Researcher: The target is a TatD family hydrolase from Lachnospiraceae.

Target sequence: MIFDTHCHYNDESFDSDRDDLIKGLPGEGVDRICEIGYNLESSEKAVHLAEEYRGTGLSVYSAVGFHPQNANEFNPDSFQKLEELSYSESVVAIGEIGLDYYRLDKRSPIEKEQDEEKKKRGEEVFEDFDPEPAMQKECFISMIELAKKRNLPIVIHSRDAALDSFRIVRDHKAYKNGGIVHCFSYPLEVAKDFVSLGMMIGIGGVLTFTNAKKLKQVAEEIPLEHIVLETDCPYMAPVPVRGTRNYSGNLRYVVDFLADLKGISAEEVIRVTAENGEKVYRIQ

Starting minibinder: KLTLAEEQERRFGFPQGDDGYSDSGFDESSPNPNLNLAAYRRRVNDPDLDGDSSEADAAQLSPERRRYFLMILAYLAGDEAALRAL

Computed backbone of the complex, before any changes:
């Protein structure tokens, strides 16, 4: 059955039907999910979610970590609490961790001054920027060292940060216990570099998007034994259900697309990618 | 409260219900190896990359933030002498 290696069922968009939705997943061909934390609070919720479904026909695992967009929440106190949480039985990985350079503050000093003047006049100003690279790297490296101490694989977020992400993973030996490059968005050559270190490539609904030509090339040319499936739900709903709230049942569309792309059966895609998920997360 | 589409744009840089996705997350006009494949290829295999680009970024960390980072790393390494020095 399908293993969704990366989901966010604690998202508020599931508040009205979360339990019914999750309980229905085995009937839709999904028997394993991994709920991914991205800060202390969401990591606590991920562990609680995994515990809630213990002993059902569905296996729920968790990962705990600080996402680069939440690096400003990372400090000695929150780190200590995250480390304690990482010992919970359901925790199979340190993640989501990594780098995201897409939404950095790239304004010039003149633009910053103009925006301050706009605010003085009561005008709206965009100021929702992600933490600076140094802060993100500090958090990422600390999470890598925690994963090494805990002997856990990592779940990596990387966007607009290809070289820095690869160098940090290589140079700090972050791949020691394996891991997943989640929601892979880089060209084939970068995918080969991560795979050469023993990392898995996370593939989800974006594969089905018309404009995802480079990701299609990655999925076609990277051997299936290095690929895991994910939704990143509630986000990234695949074709033909773009624009809806995503959930693990929609992985059937990703399976069919990947099977067609590789010229193999849907059953083989499900079997191999689920085995890969078991291997990377060290699940029997 | 953000809608699901607004949250997707905030997190991922493209709308949920818009086919505005581009697999060219790399900027082919950029010299930045984080955004340009040719620059990436040149830099990833360059033996002169011993210098960490984070040295240029380190000026952005406050002394207090840098101290916290060193404390956490010393703790994780079990380096009690380094912890006492901080």

Modeller: All structures and effects discussed here are a model's predictions, plausible but untested by experiment.

Researcher: What does asparagine in place of Leu2, near the binder's N-terminus, do?

Modeller: Predicted binding is essentially unchanged. Leucine only grazes the target's Glu12, and asparagine finds no lasting partner. The starting design remains the current lead.

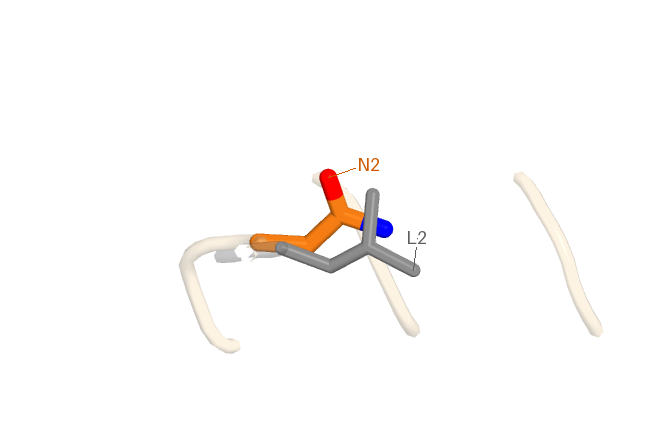
Asparagine in place of Leu2, with the old side chain gray and the new orange; target residues, blue in close-ups, are too distant to appear. Each close-up shows one of several predicted models, with close polar atoms joined by dashes; the discussion ignores those that don't recur across predictions.

Researcher: What about three loop replacements: methionine in place of Gln16, tyrosine in place of Asn34 and tyrosine in place of Asp52?

Modeller: Together they are predicted to strengthen binding, and this becomes the current lead. Met16 lies against the target's Gly243 and Thr244, where glutamine also sits. Tyr34 gives up asparagine's hydrogen bonds to target residues Ala162 through Asp164 and rests on Tyr101 and Asp160. Tyr52 reaches the target's Ile141, whereas aspartate has no steady partner. Added nonpolar contact may help, but no single replacement can take the credit.

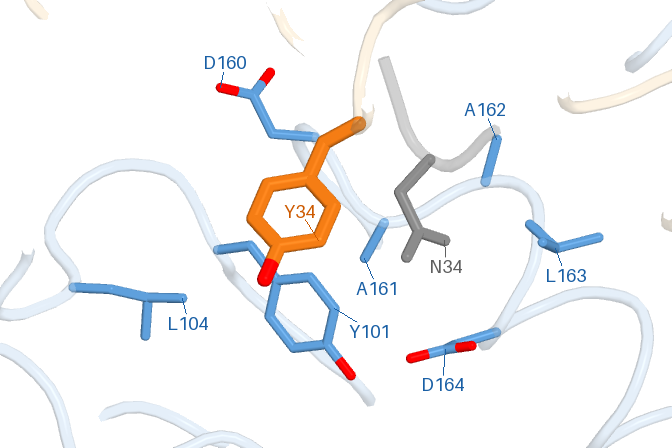
Tyrosine in place of Asn34, with target residues including Tyr101, Asp160 and Asp164.

Researcher: And glutamate in place of Asp18, in a loop?

Modeller: The modelled interaction stays about the same, so the current lead stands. Either residue bonds to the target's Arg242 through its backbone, which probably makes the extra length irrelevant.

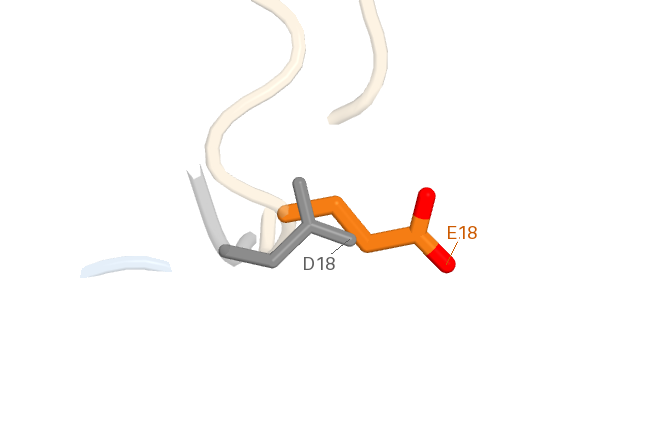
Glutamate in place of Asp18, with no target residue near enough to show.

Researcher: The next trial puts glutamine in place of Arg11 in helix 1, aspartate in place of Ser24 in a loop, and tryptophan in place of Arg43 in helix 2.

Modeller: That variant is predicted to bind more weakly and is dropped. Gln11 keeps the backbone hydrogen bond to the target's Arg159 but loses arginine's contact with Tyr235. Asp24 still bonds to the target's Lys214, and Trp43 still meets Leu163 and Arg167. The lost Tyr235 contact is a possible cause, though this trial cannot isolate it.

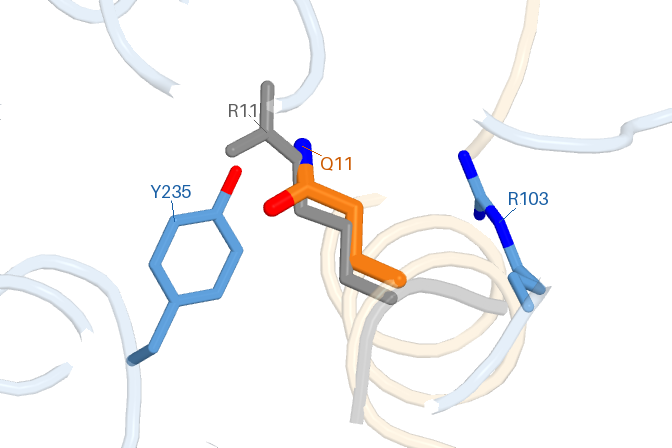
Glutamine in place of Arg11, with the target's Arg103 and Tyr235.

Researcher: What about aspartate in place of Ser24 alone?

Modeller: Predicted binding holds level, and serine stays. The bond to the target's Lys214 comes from the backbone and survives. This points to position 11, position 43 or both as the previous trial's problem.

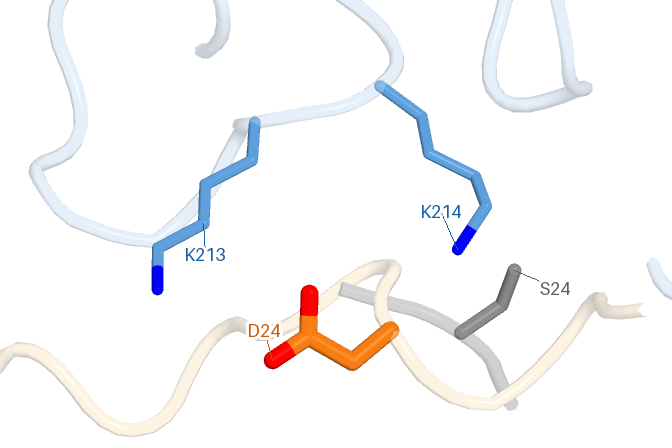
Aspartate in place of Ser24 beside the target's Lys213 and Lys214, with the old binder overlaid on the new pose.

Researcher: Now take tyrosine in place of Phe12 in helix 1, alanine in place of Met16, and arginine in place of Leu37 in helix 2.

Modeller: The modelled interaction gets much weaker, so none is kept. Tyr12 adds a hydrogen bond to the target's Asp232, and Arg37 a salt bridge to Glu189. Alanine, however, loses methionine's packing against the target's Gly243 and Thr244, and the binder's Phe26 leaves Ala162 and Tyr186. The new polar contacts apparently cannot offset the lost packing.

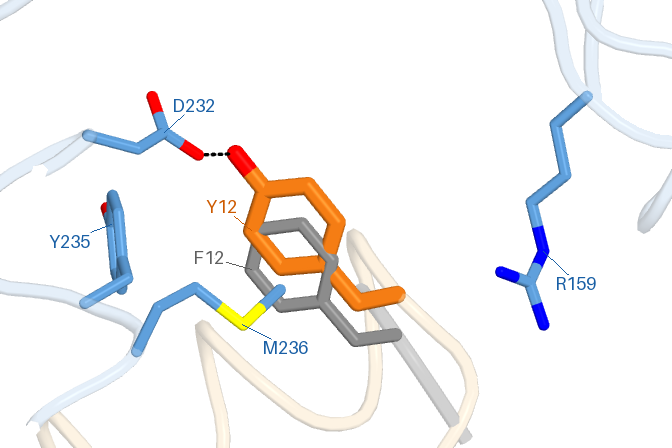
Tyrosine in place of Phe12, with the target's Arg159, Asp232, Tyr235 and Met236.

Researcher: How does asparagine in place of Ile72, in helix 4, fare?

Modeller: It is predicted to weaken binding, so isoleucine stays. Isoleucine nestles against the target's Phe74, Pro76 and Phe79, and asparagine trades all that for a hydrogen bond to Ser142. A polar amide is probably a poor cover for this hydrophobic patch.

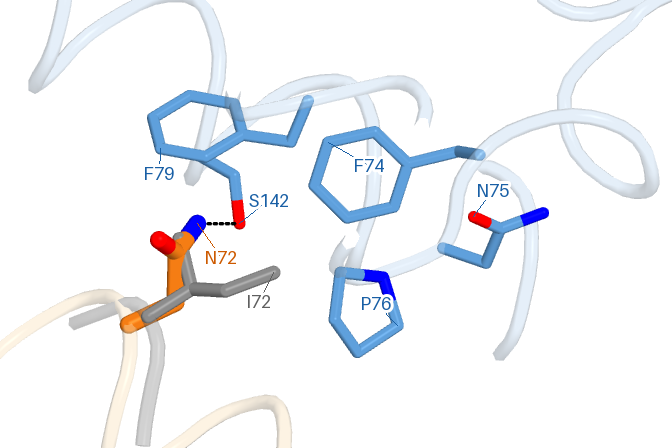
Asparagine in place of Ile72, with target residues including Phe74, Pro76, Phe79 and Ser142.

Researcher: And lysine in place of Tyr40, in helix 2?

Modeller: This variant is predicted to bind far more weakly and is set aside. Tyrosine lays its ring against the target's Ala162, Leu163 and Val190 and hydrogen-bonds to Asp193. Lysine holds no steady contact, despite that nearby acid. Opposite charge seems no substitute for a ring that fills the site.

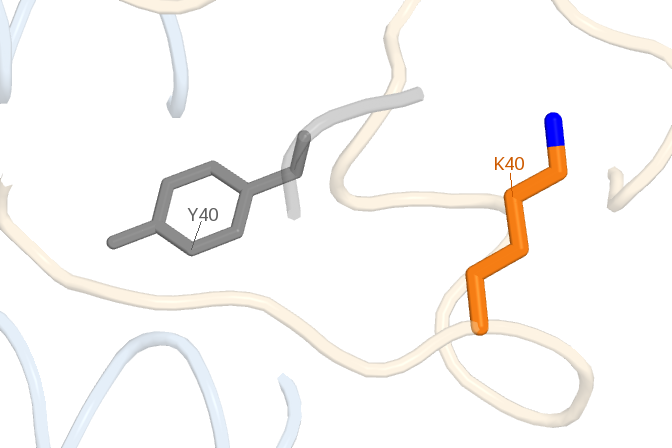
Lysine in place of Tyr40, with the old binder overlaid on the new pose and no target residue close enough to show.

Researcher: What happens with valine in place of Asp57, in helix 3?

Modeller: The design is predicted to bind far more tightly and becomes the current lead. Aspartate forms a salt bridge with the target's Lys137, while valine presses against both Lys137 and Ile141. Lysine's long hydrocarbon stem and the isoleucine offer a nonpolar surface, and covering it may be worth more than the charge pair. The binder's Tyr52 also gains contacts with the target's Asp164 and Arg167, which may contribute.

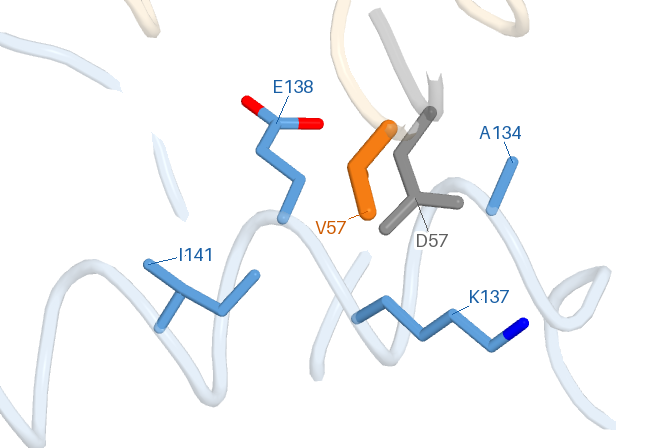
Valine in place of Asp57, with the target's Ala134, Lys137, Glu138 and Ile141.

Researcher: Consider tryptophan in place of Asp18 and arginine in place of Tyr52, both in loops, with aspartate in place of Phe69 in helix 4.

Modeller: These are predicted to weaken binding greatly and are not kept. The variant cannot be placed reliably on the target, so its contacts are unknown. In the current lead, Asp18 hardly touches the target, Tyr52 lies against its Asp164, Arg167 and Ile168, and Phe69 against Glu138 and Ile141. Swapping those rings for charges could cost packing and bring like charges together.

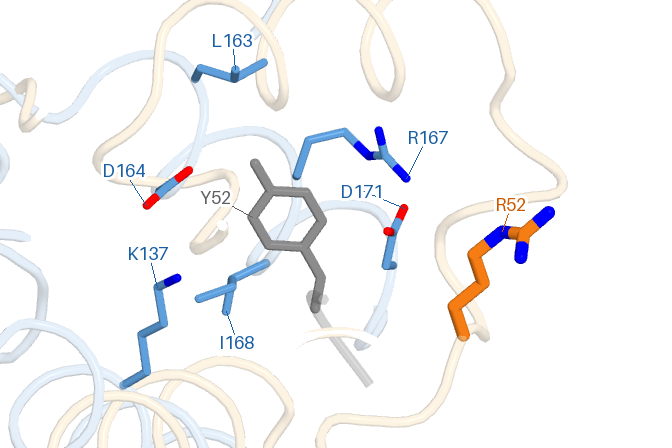
Arginine in place of Tyr52, overlaid on the earlier design's pose, with target residues including Asp164, Arg167 and Ile168.

Researcher: What does tyrosine in place of Phe12 do by itself?

Modeller: It makes no appreciable difference to predicted binding, and phenylalanine stays. Both rings contact the target's Tyr235 and Met236. The hydroxyl's new bond to Asp232 may only repay the cost of shedding water. That suggests the earlier loss involving Tyr12 owes more to Ala16 or Arg37.

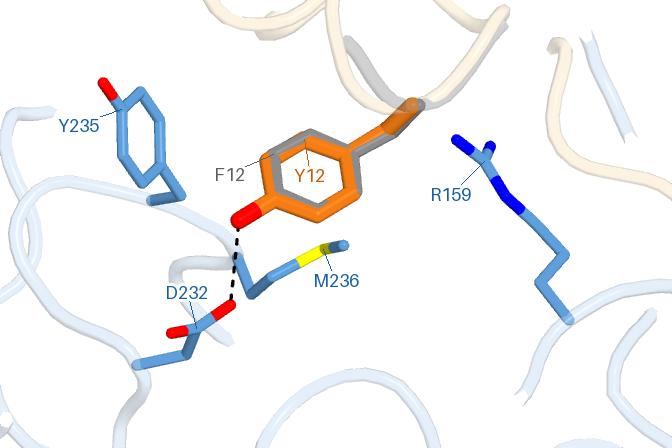
Tyrosine in place of Phe12, beside the target's Arg159, Asp232, Tyr235 and Met236.

Researcher: Next come asparagine in place of Asp23 and phenylalanine in place of Leu61, both in loops, plus methionine in place of Phe69.

Modeller: The modelled interaction gets weaker, leaving the current lead in place. Asp23 hydrogen-bonds to the backbone of the target's Lys213 and Lys214, a role that suits a carboxylate, whereas asparagine shifts to Ser185. Phe61 adds contact with the target's Met135, but Met69 loses Ile141. Either loss could matter.

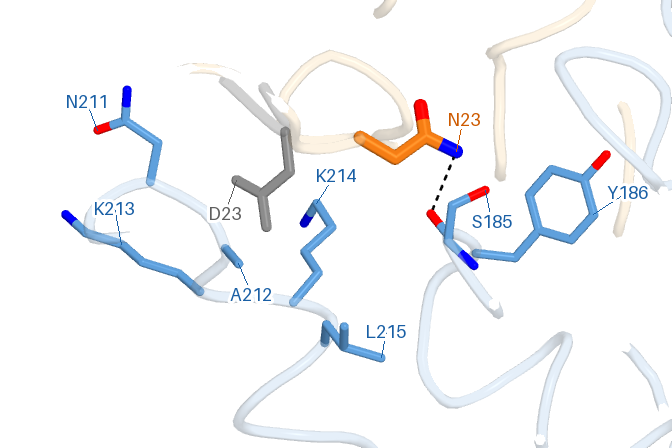
Asparagine in place of Asp23, with target residues including Ser185, Lys213 and Lys214.

Researcher: How about aspartate in place of Met16, tyrosine in place of Phe26 in a loop, and arginine in place of Leu37?

Modeller: This combination is predicted to bind more weakly and is dropped. Asp16 exchanges packing on the target's Gly243 and Thr244 for a salt bridge to Arg242, and Arg37 pairs with Glu189. Tyr26 gains a hydrogen bond to the target's Ala162 backbone but loses Val190. Again new salt bridges bring no net benefit, although losing Met16 cannot be separated from adding Arg37.

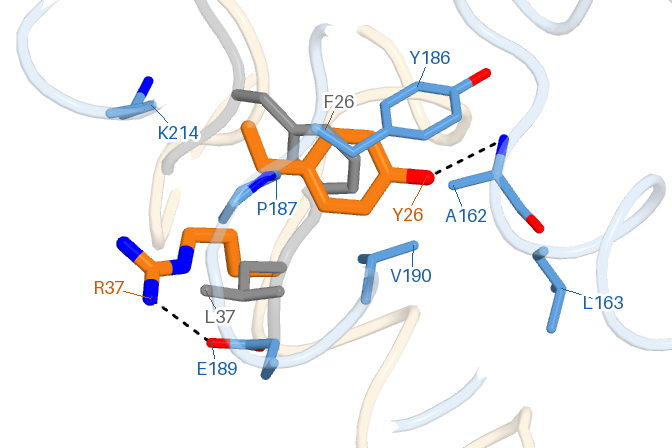
Tyrosine in place of Phe26 and arginine in place of Leu37, with target residues including Ala162, Tyr186, Pro187 and Glu189.

Researcher: And tryptophan in place of Leu4 in helix 1, with valine in place of Tyr40 and histidine in place of Arg41 in helix 2?

Modeller: They are predicted to weaken binding sharply, and none carries forward. Trp4 picks up the target's Ser13 and Thr244 but loses Tyr235. Of tyrosine's target partners, Val40 keeps only Leu163. His41 swaps a salt bridge with the target's Glu189 for a hydrogen bond to Asp193. Given the lysine trial, losing Tyr40 is a likely contributor.

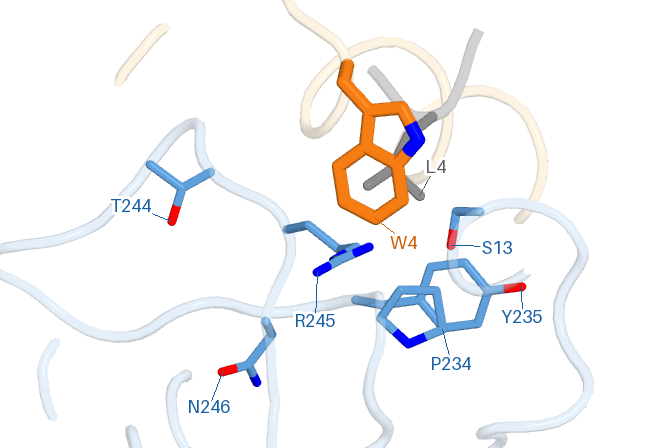
Tryptophan in place of Leu4, with target residues including Ser13, Pro234, Tyr235 and Arg245.

Researcher: What of tyrosine in place of Gln8 in helix 1, with tyrosine in place of Phe26 and aspartate in place of Leu49 in loops?

Modeller: Predicted binding is about equal, so the current lead stays. Tyr8 packs against the target's Met236 instead of bonding to its backbone. Tyr26 again gains the bond to the target's Ala162 and loses Val190, and Asp49 preserves a backbone bond to Arg167. These look like even trades, though opposing effects could be cancelling.

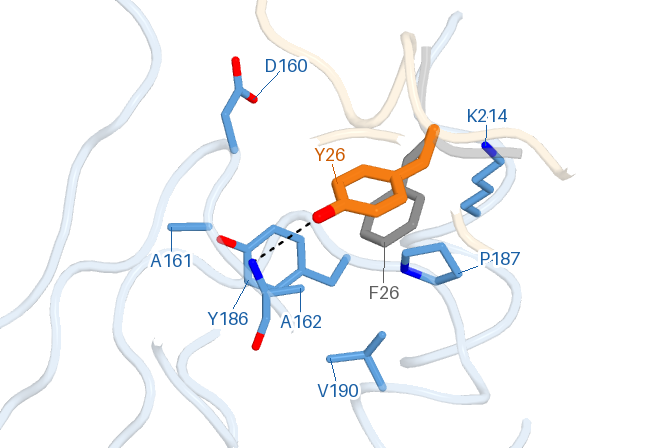
Tyrosine in place of Phe26, with target residues including Ala162, Tyr186, Pro187 and Val190.

Researcher: Which design is best overall?

Modeller: The one carrying Met16, Tyr34, Tyr52 and Val57, which is predicted to bind far more tightly than the start.

Its sequence: KLTLAEEQERRFGFPMGDDGYSDSGFDESSPNPYLNLAAYRRRVNDPDLDGYSSEAVAAQLSPERRRYFLMILAYLAGDEAALRAL

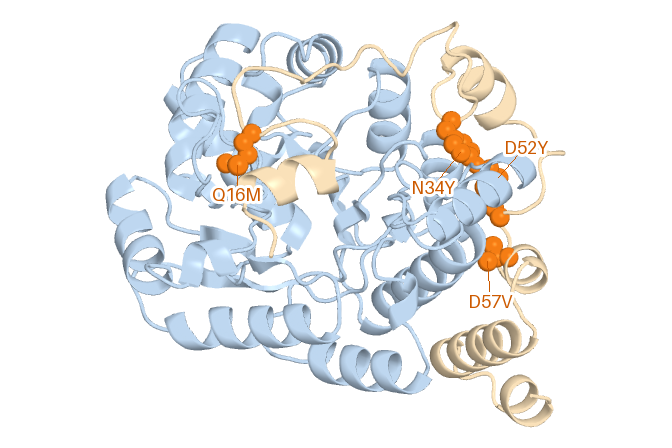
The final complex, with the target pale blue, the binder pale orange and side chains that differ from the start as orange spheres.

Researcher: So what does this target want from a binder?

Modeller: The predictions favor covering its nonpolar patches. Single replacements give the clearest evidence: tyrosine at binder position 40 for the target's Ala162, Leu163, Val190 and Asp193; valine at 57 for Lys137 and Ile141; and a hydrophobic side chain like isoleucine at 72 for Phe74 and Phe79.

Combined trials less firmly support keeping the binder's Met16 and Leu37, aromatic rings at 52 and 69, aspartate at 23, and arginines at 11 and 43. Position 12 accepts phenylalanine or tyrosine, while 2, 18 and 24, which have little or only backbone contact, tolerate the polar replacements tried.

The predictions disfavor trading a well-packed side chain for a polar or charged one, even when it offers a new hydrogen bond or salt bridge.